# Mutating a minibinder against a pyridine nucleotide-disulfide oxidoreductase

The starting design is an 85-residue minibinder that rests several strands and a helix against the loops and helices of its target, a pyridine nucleotide-disulfide oxidoreductase from Eubacteriales (possibly a single domain of it).

Target sequence: MIDQNGISQESPLLDEKTRETIRGVFQKLGRDVTLKAALDVKEPKSAEMASFLKGIAALGARVHLELYGADEAAAQLKEFMDIKRLPVTGLFTGGTFTGAAFHGVPGGKEINSFVLGIYNAAGPGQELSKGAVKKIGKIRRPVHLKICVSLACHHCPGVVIACQRIAMLNPAVTAEMYDGGLYPDLVDAYHIERVPALIVNDRDVFLGPRGIEDLAQLCIDAR

Starting binder: MKKLKVYMGQVNLDFSLASVDVKKVKKESIPSEFSIEEFIEFIENGEVLEIYEAFDEDDEENEKLLILLKMNGREWLLIVKPVEE

Modelled complex:
């Protein structure tokens, strides 16, 4: 693992007001969460991610950080999340993957997705309607969700948070967020013309915001 | 016609199944209903690590099945109970 001692925990994404809000959320955590990040140590975006994550982990005693170089990520993380698009951070509770991962530094609007992802994984979690609970319980087949976002996109966090909440509640579902500005190959491969863009099982693409019941239904109907 | 009520929660497999707090997992999970065929197809998408039969402490007349399932690199406890339907 990468040694954290030389890494600054300062990040321009974490001003004092943001830190205070996050501390308040992290006081509500009921179990430990580990942020496992795969980094390309020579890339500036990975250095940016490392400092951001160290800053996040400093905001709650239940939030832990592990940093992996490429060889260790290939050995230890590849079964959980896409380690080909770095930097990537997966959320782990109790030593196990939650199904939620984030590609690129989750800045801008995606800070909400990251913090609420931790809250949903290790805290009480956001309330769910009875309809959402019923539909999430009906997902029977493996569903892998990629959510392509823009960090400035106001409607993107709702889809990221909902997809990852589904993944945390059903073993068949995994959900990875991608900063589209960082991965133009993903945008080109799926012809993504606007965000949020939901890619289901690397085949079907759905554009625009959707609520958790509709997203759970897409998982039920996935091919 | 037989159906299954299934509660699914993530577990830490650093510990044996005997150390898992089954009541806490059930309380914190969402319930799902499966036909037997649907359930077989569901678990076939993963790797069954262990299976135990146990009595349901909340209903001593009903037996339950405990399954440790690995799916998508994640370890889950499935608490499986028959239901009438």
């Amino acid at each position: 693992m990468i040694d954290q001692n030389g890494i600054s925990q300062e990040s321009p994404l974490l001003d004092e007001k943001t830190r205070e809000t996050i501390r308040g959320v992290f006081q509500k955590l009921g179990r430990d969460v580990t942020l496992k990040a795969a980094l390309d140590v020579k890339e500036p975006k990975s250095a940016e991610m490392a400092s951001f994550l160290k800053g996040i982990a400093a905001l709650g005693a239940r939030v832990h950080l592990e940093l992996y170089g490429a060889d260790e990520a290939a050995a230890q993380l590849k079964e959980f999340m896409d380690i080909k698009r770095l930097p990537v951070t997966g959320l782990f509770t109790g030593g196990t993957f939650t199904g939620a991962a984030f590609h690129g530094v989750p800045g801008g609007k995606e800070i909400n997705s990251f913090v609420l992802g931790i809250y949903n994984a290790a805290g009480p979690g956001q309330e769910l309607s009875k309809g959402a609970v019923k539909k999430i319980g009906k997902i029977r087949r493996p569903v892998h969700l990629k959510i392509c976002v823009s960090l400035a996109c106001h409607h993107c966090p709702g889809v990221v948070i909902a997809c990852q909440r589904i993944a945390m509640l059903n073993p068949a579902v995994t959900a990875e967020m991608y900063d589209g500005g960082l991965y133009p190959d993903l945008v080109d491969a799926y012809h993504i013309e606007r965000v949020p863009a939901l890619i289901v099982n690397d085949r079907d693409v759905f554009l625009g915001p959707r609520g958790i019941e509709d997203l759970a239904q897409l998982c039920i109907d996935a091919r | 016609m037989k159906k299954l009520k299934v509660y699914m929660g993530q577990v830490n497999l650093d510990f044996s199944l005997a150390s898992v707090d089954v009541k806490k997992v059930k309380k914190e999970s969402i319930p799902s209903e499966f036909s037997i065929e649907e359930f077989i197809e569901f678990i076939e998408n993963g790797e069954v690590l262990e299976i135990y039969e146990a009595f349901d402490e909340d209903d001593e007349e009903n037996e339950k099945l405990l399954i440790l399932l690995k799916m998508n690199g994640r370890e889950w406890l499935l608490i499986v109970k028959p239901v009438e339907e």

Binder residues Met8, Phe42, Met71, Arg74 and Trp76 gather around the target's loop residue Pro171. To one side, the binder's second strand and second helix meet target Arg140. To the other, its first strand and the following loop run along the target's Gly94 to Phe97.

All structures and outcomes here come from computer prediction, with nothing measured in a lab. Each mutant is built from, and compared with, the best design so far, called the parent.

1. Q: What do V11A, F42H and M71A do together? Val11 grazes target Thr96, Phe42 lies against target Arg140 and Pro171, and Met71 covers target Pro171 and Ala172. A: The mutant ranks far lower, and no reliable binding pose emerges. Thinning the hydrophobic cover around Pro171 is a plausible cause, though the three mutations cannot be separated.

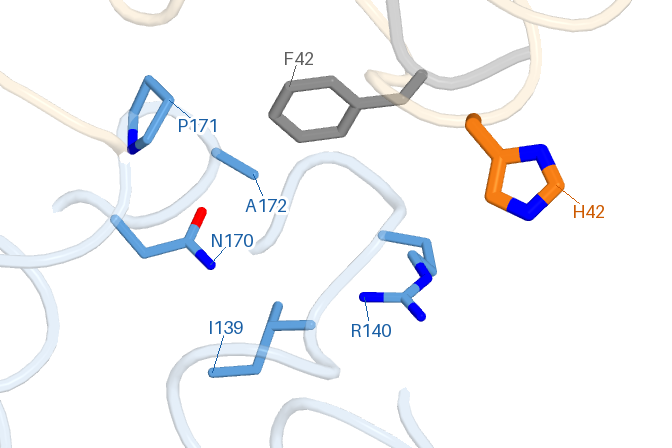
F42H overlaid on the parent's pose near target Arg140, Pro171 and Ala172, with the old side chain gray, the new one orange and target residues blue. These views use one predicted model apiece and draw its polar contacts as dashes; the text counts only contacts that most of the models share.

2. Q: How does I40K fare, given that Ile40, in the second helix, makes no lasting contact with the target? A: It ranks higher and becomes the parent. Lys40 stays clear of the target too, but binder Leu13 now forms a backbone hydrogen bond with target Gly94 and leans on Gly95. The effect seems indirect, and the contacts do not reveal how it arises.

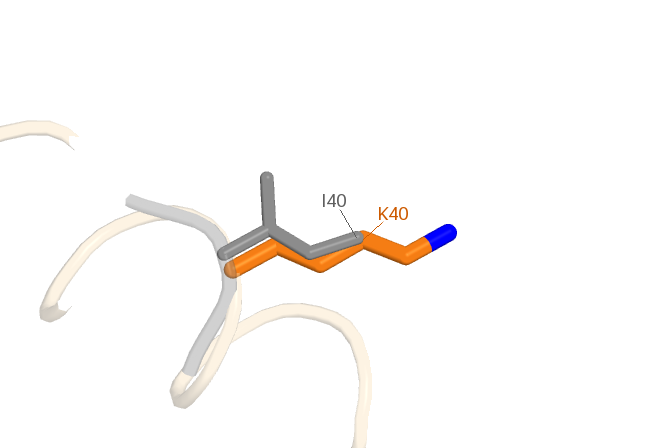
I40K, with no target residue near enough to draw.

3. Q: What about Q10Y, L13S and W76Y? Gln10 hydrogen-bonds to target Thr96 and the Phe97 backbone, Leu13 holds the Gly94 to Thr96 loop, and Trp76 spans target Met168 to Pro171. A: This is expected to be a much weaker binder. Tyr10 finds new backbone hydrogen bonds at target Thr98 and Met168, but Ser13 only brushes Gly94 and Tyr76 keeps just Pro171. The lost contacts probably outweigh the new ones.

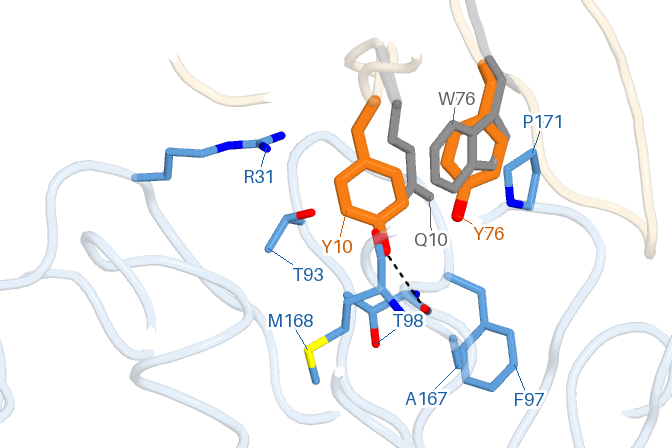
Q10Y and W76Y near target Phe97, Thr98, Met168 and Pro171.

4. Q: Starting again from Leu13's hold on that loop, what follows from L13V, E41S and N45V? Glu41 skims target Arg141, while Asn45 bonds to the target's Arg140 backbone and touches Pro142. A: The rank is essentially unchanged, and the parent stays. Val13 and Ser41 make no stable contacts, and Val45 keeps only Pro142. The contacts given up appear dispensable here.

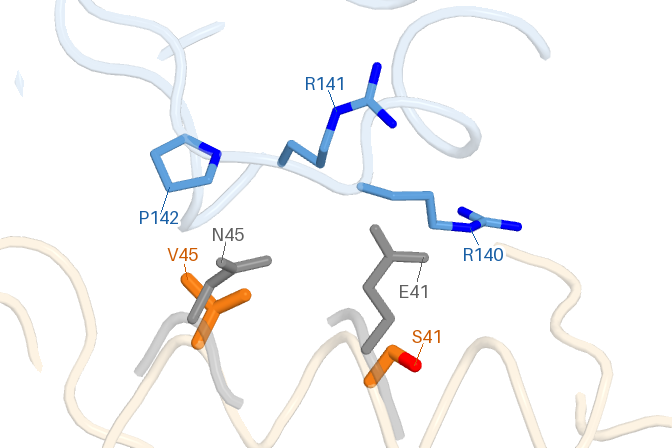
N45V and E41S beside target Arg140, Arg141 and Pro142.

5. Q: And L13K with N45Y, again replacing the leucine by target Gly94 to Thr96 and the asparagine by Arg140 and Pro142? A: The prediction is a stronger binder, so both mutations are carried forward. Lys13 preserves the backbone bond to Gly94 and the contact with Gly95. Tyr45 gives up the hydrogen bond but lies across target Arg141 and Pro142. A broad ring may suit that surface, though the pair shares the credit.

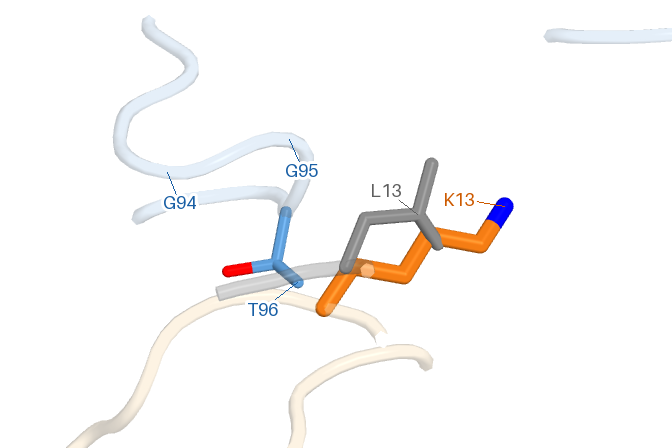
L13K next to target Gly94, Gly95 and Thr96.

6. Q: What happens with E38Y and F42Y? Glu38 forms a salt bridge with target Arg140, and Phe42 touches both that arginine and Pro171. A: The design ranks far lower, with no dependable pose. Tyrosine at 38 cannot supply the negative charge, and at 42 it may push a hydroxyl into a snug site. Either could be responsible.

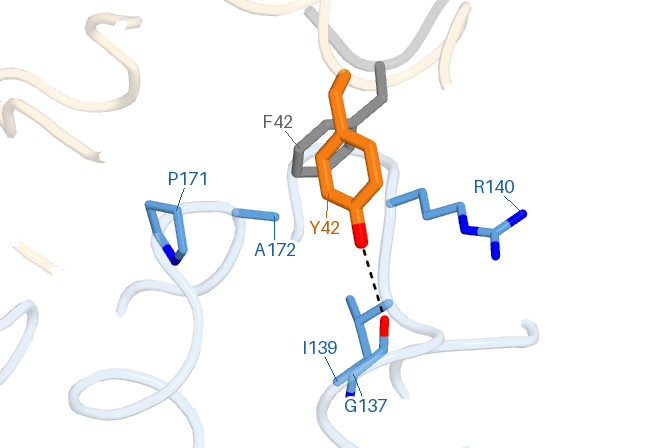
F42Y near target Ile139, Arg140 and Pro171.

7. Q: Where do Q10L, N12P and E84P lead? Gln10 hydrogen-bonds to target Thr96 and Phe97, Asn12 rests on target Gly94, and Glu84 has no regular partner on the target. A: They lead to a higher rank and a new parent. Leu10 settles against target Thr98, Pro12 stays on Gly94, and Pro84 remains out of contact. The backbones of binder Val11 and Lys13 gain hydrogen bonds to Thr96, while binder Ser32 loses one to target Arg140. Proline may stiffen the loop in a useful shape, but no mutation is tested alone.

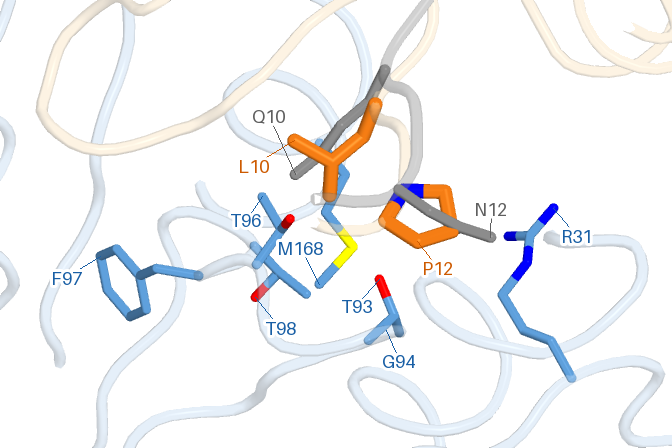
Q10L and N12P near target Gly94, Thr96 and Thr98.

8. Q: How do M71I, R74M and W76M compare? Met71 covers target Pro171 and Ala172, and Trp76 spans Met168 to Pro171. Arg74 runs along target Phe97 to Gly99 and hydrogen-bonds to the backbone of Thr98, Ala167, Asn170, Pro171 and Val173. A: A much weaker binder is expected. Met76 retains the tryptophan's partners, but Ile71 loses Ala172, and Met74 fills space without making any of arginine's hydrogen bonds. That loss is a likely cause, although the binder loop also gives up its backbone bonds to target Thr96.

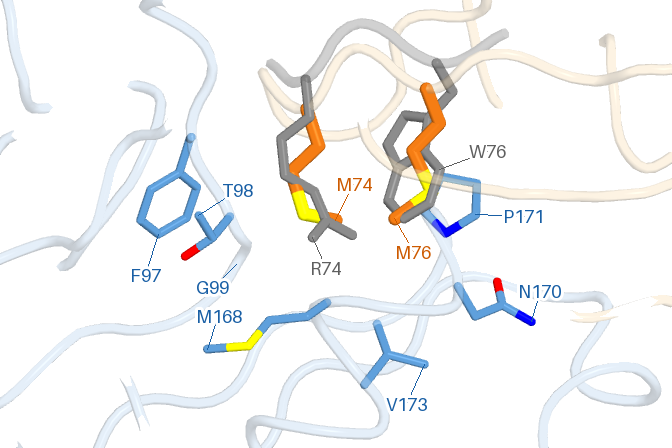
R74M and W76M among target Phe97, Thr98, Met168 and Pro171.

9. Q: What is the effect of I30T, S32L and E38W? Ile30 sits against target Val133, Ile136 and Leu169, Ser32 bonds to the target's Gly137 backbone, and Glu38 pairs with target Arg140. A: This mutant ranks far below the parent and cannot be placed with confidence. It weakens a hydrophobic contact, removes a hydroxyl and drops a charge all at once, so the cause is ambiguous.

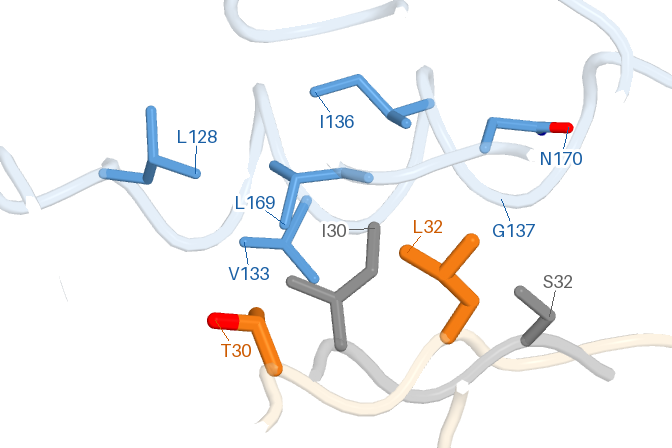
I30T and S32L near target Val133, Ile136, Gly137 and Leu169.

10. Q: What comes of I30L, F42M and R74D? Ile30 meets the target's patch around Val133, Phe42 meets Arg140 and Pro171, and Arg74 bonds to the backbone around Pro171. A: The rank falls a long way, and the pose is uncertain. Aspartate is short and negative, probably a poor match for the backbone carbonyl oxygens that arginine can bond to. The two milder swaps may contribute as well.

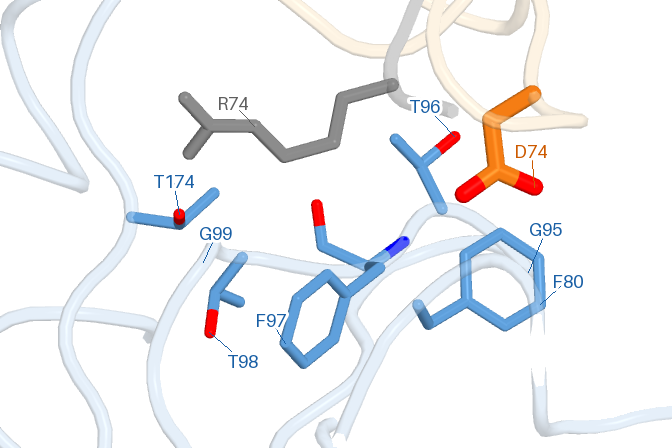
R74D overlaid on the parent's pose near target Phe97, Thr98 and Gly99.

11. Q: What does R74L do by itself, at the arginine that lies between the target's Phe97 and Pro171 loops and bonds to both? A: It is expected to be a far weaker binder. Leu74 still touches Phe97 and Thr98 but makes no hydrogen bonds, and binder Pro31 slips off target Val133. This single mutation suggests that the site needs a long side chain with a hydrogen-bond donor at its tip.

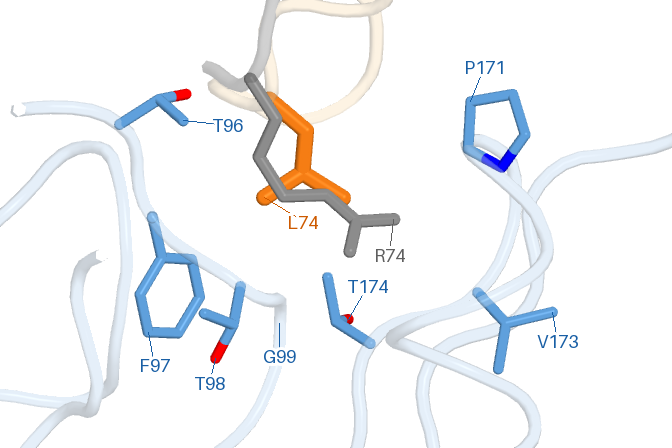
R74L near target Phe97, Thr98, Pro171 and Val173.

12. Q: How about I30V and F34V, where Ile30 touches target Val133, Ile136 and Leu169 and Phe34 rests against target Arg140? A: The pair ranks much lower. Val30 no longer reaches Ile136, Val34 loses touch with the target, and binder Leu10, Lys13 and Pro31 also shed contacts. Smaller side chains on the second strand seem to loosen the fit well beyond their own positions.

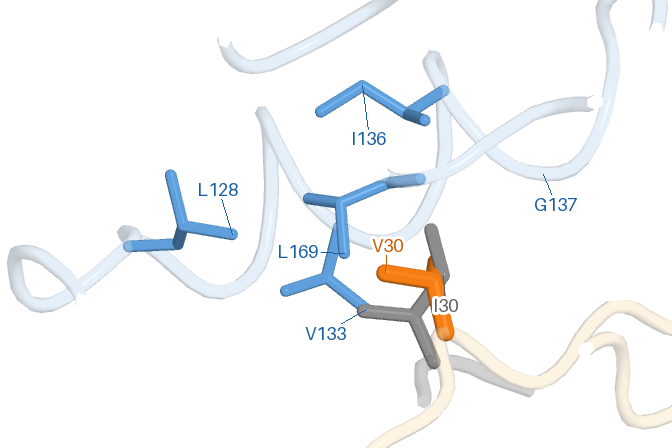
I30V facing target Val133, Ile136 and Leu169.

13. Q: What do R74K, E75F and W76F bring? Arg74 bonds to the target backbone around Pro171, Glu75 only grazes target Thr96, and Trp76 spans target Met168 to Pro171. A: This mutant ranks higher and takes over as parent. Lys74 keeps the bonds to Ala167, Asn170, Pro171 and Val173, consistent with the need for a long donor. Phe75 leans on Thr96 and bonds to it through its own backbone, while binder Val11 and Lys13 lose their bonds to that residue. Phe76 covers Leu169 to Pro171. Elsewhere, binder Glu28, Ser32 and Leu69 engage target Pro124, Arg140 and Pro171, respectively. The gain belongs to the three mutations jointly.

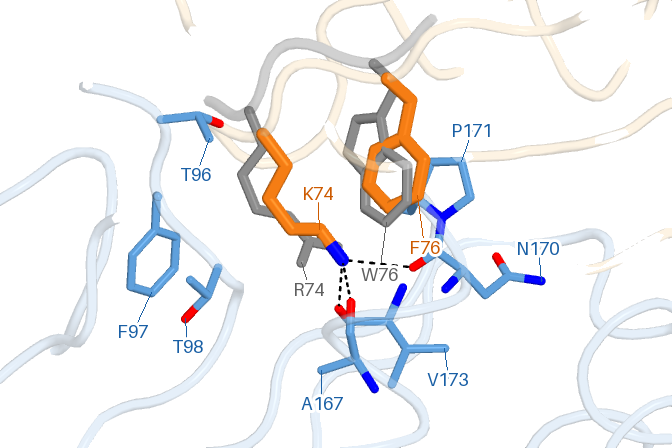
R74K and W76F near target Phe97, Ala167, Asn170 and Pro171.

14. Q: What results from E38W and F42N, at the glutamate paired with target Arg140 and the phenylalanine against Arg140 and Pro171? A: Predicted binding is much weaker. Trp38 hardly reaches Arg140, and Asn42 hydrogen-bonds to it but leaves Pro171. Binder Glu28, Ile30 and Ser32 lose contacts too. The new hydrogen bond apparently cannot replace a salt bridge and an aromatic ring.

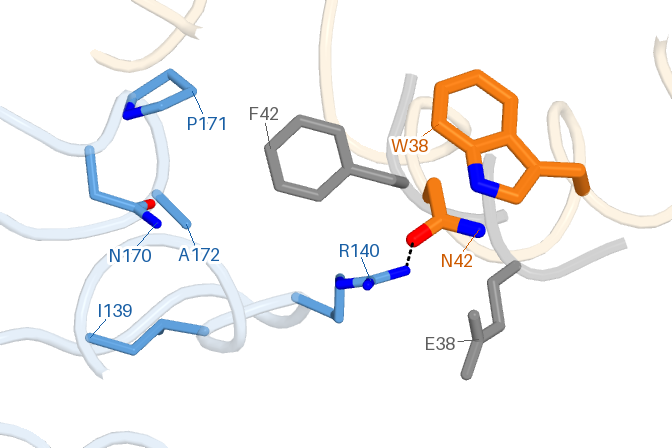
F42N and E38W around target Arg140 and Pro171.

15. Q: How do L10R, M71F and N72R perform? Leu10 touches target Thr96 and Thr98, Met71 covers target Pro171 and Ala172, and Asn72 bonds to the backbone of those two. A: The mutant ranks lower. Arg10 gains hydrogen bonds to target Thr93, Ala121 and Met168, and Phe71 extends to Pro142. However, Arg72 makes only glancing contacts, and binder Lys70 loses its salt bridge with target Glu79. Losing the close fit of Asn72 may offset the additions.

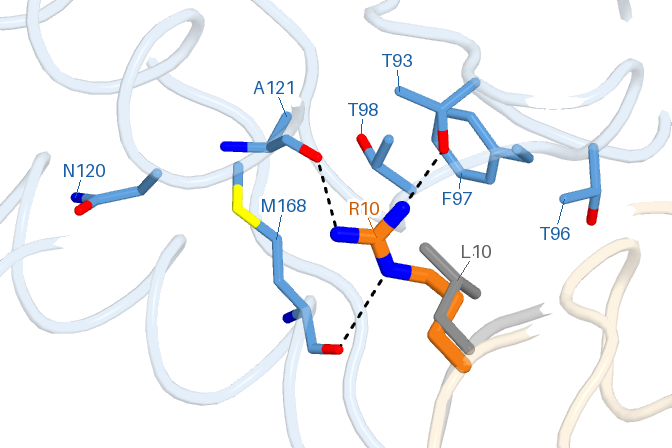
L10R near target Thr93, Thr98, Ala121 and Met168.

16. Q: What do I30K, F34I and K74L do? Ile30 occupies the target's patch around Val133, Phe34 rests against target Arg140, and Lys74 bonds to the backbone around target Pro171. A: The design ranks far lower, and no convincing pose is found. Leucine at 74 was already costly in place of arginine, and putting a charge against the hydrophobic patch probably adds to the damage.

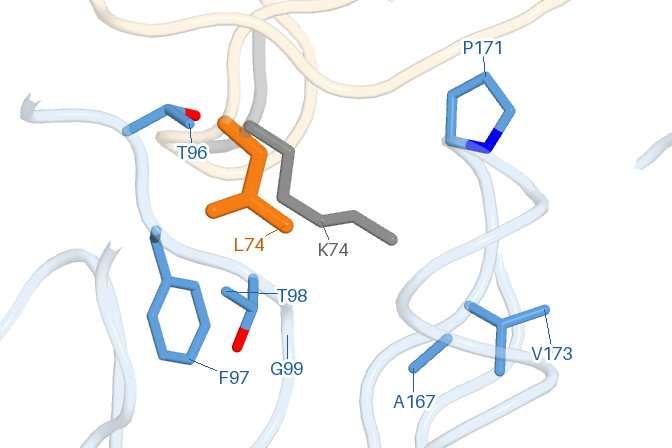
K74L overlaid on the parent's pose near target Phe97, Ala167, Pro171 and Val173.

The best design overall is mutant 13, which carries Q10L, N12P, L13K, I40K, N45Y, R74K, E75F, W76F and E84P. It ranks far higher than the start, and its interface is predicted with confidence.

Final binder: MKKLKVYMGLVPKDFSLASVDVKKVKKESIPSEFSIEEFKEFIEYGEVLEIYEAFDEDDEENEKLLILLKMNGKFFLLIVKPVPE

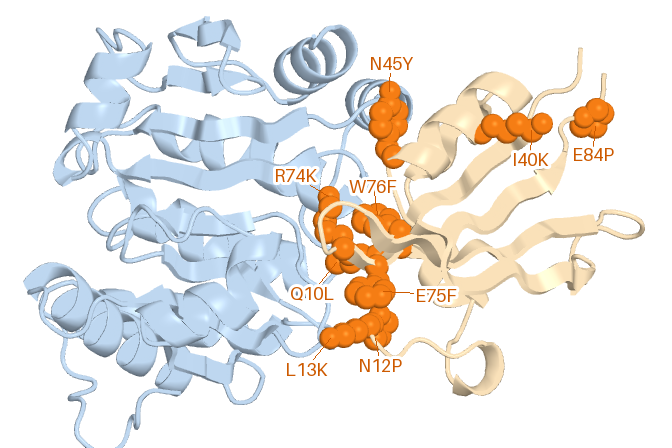
The final complex, with the target pale blue, the binder pale orange and side chains that differ from the start as orange spheres.

What does this target want from a binder? Most clearly, the predictions favor lysine or arginine at binder position 74, donating hydrogen bonds to the target backbone around Ala167 to Val173. Beside it, they favor hydrophobic cover for target Pro171 from Phe42, Met71 and Phe76, with Asn72 bonding to the backbone. On the flanks, the preferred binder has Ile30 against the target's Val133, Ile136 and Leu169, and Phe34 and negatively charged Glu38 around target Arg140. Tyr45 over target Pro142, and Leu10, Pro12, Lys13 and Phe75 along the target's Gly94 to Thr98 loop, all arrive in favorable combinations.

The predictions argue against a hydrophobic or acidic residue at 74. Every mutant altering binder position 30, 34, 38, 42 or 71 also ranks lower, although those changes always come in groups, so their individual costs remain uncertain.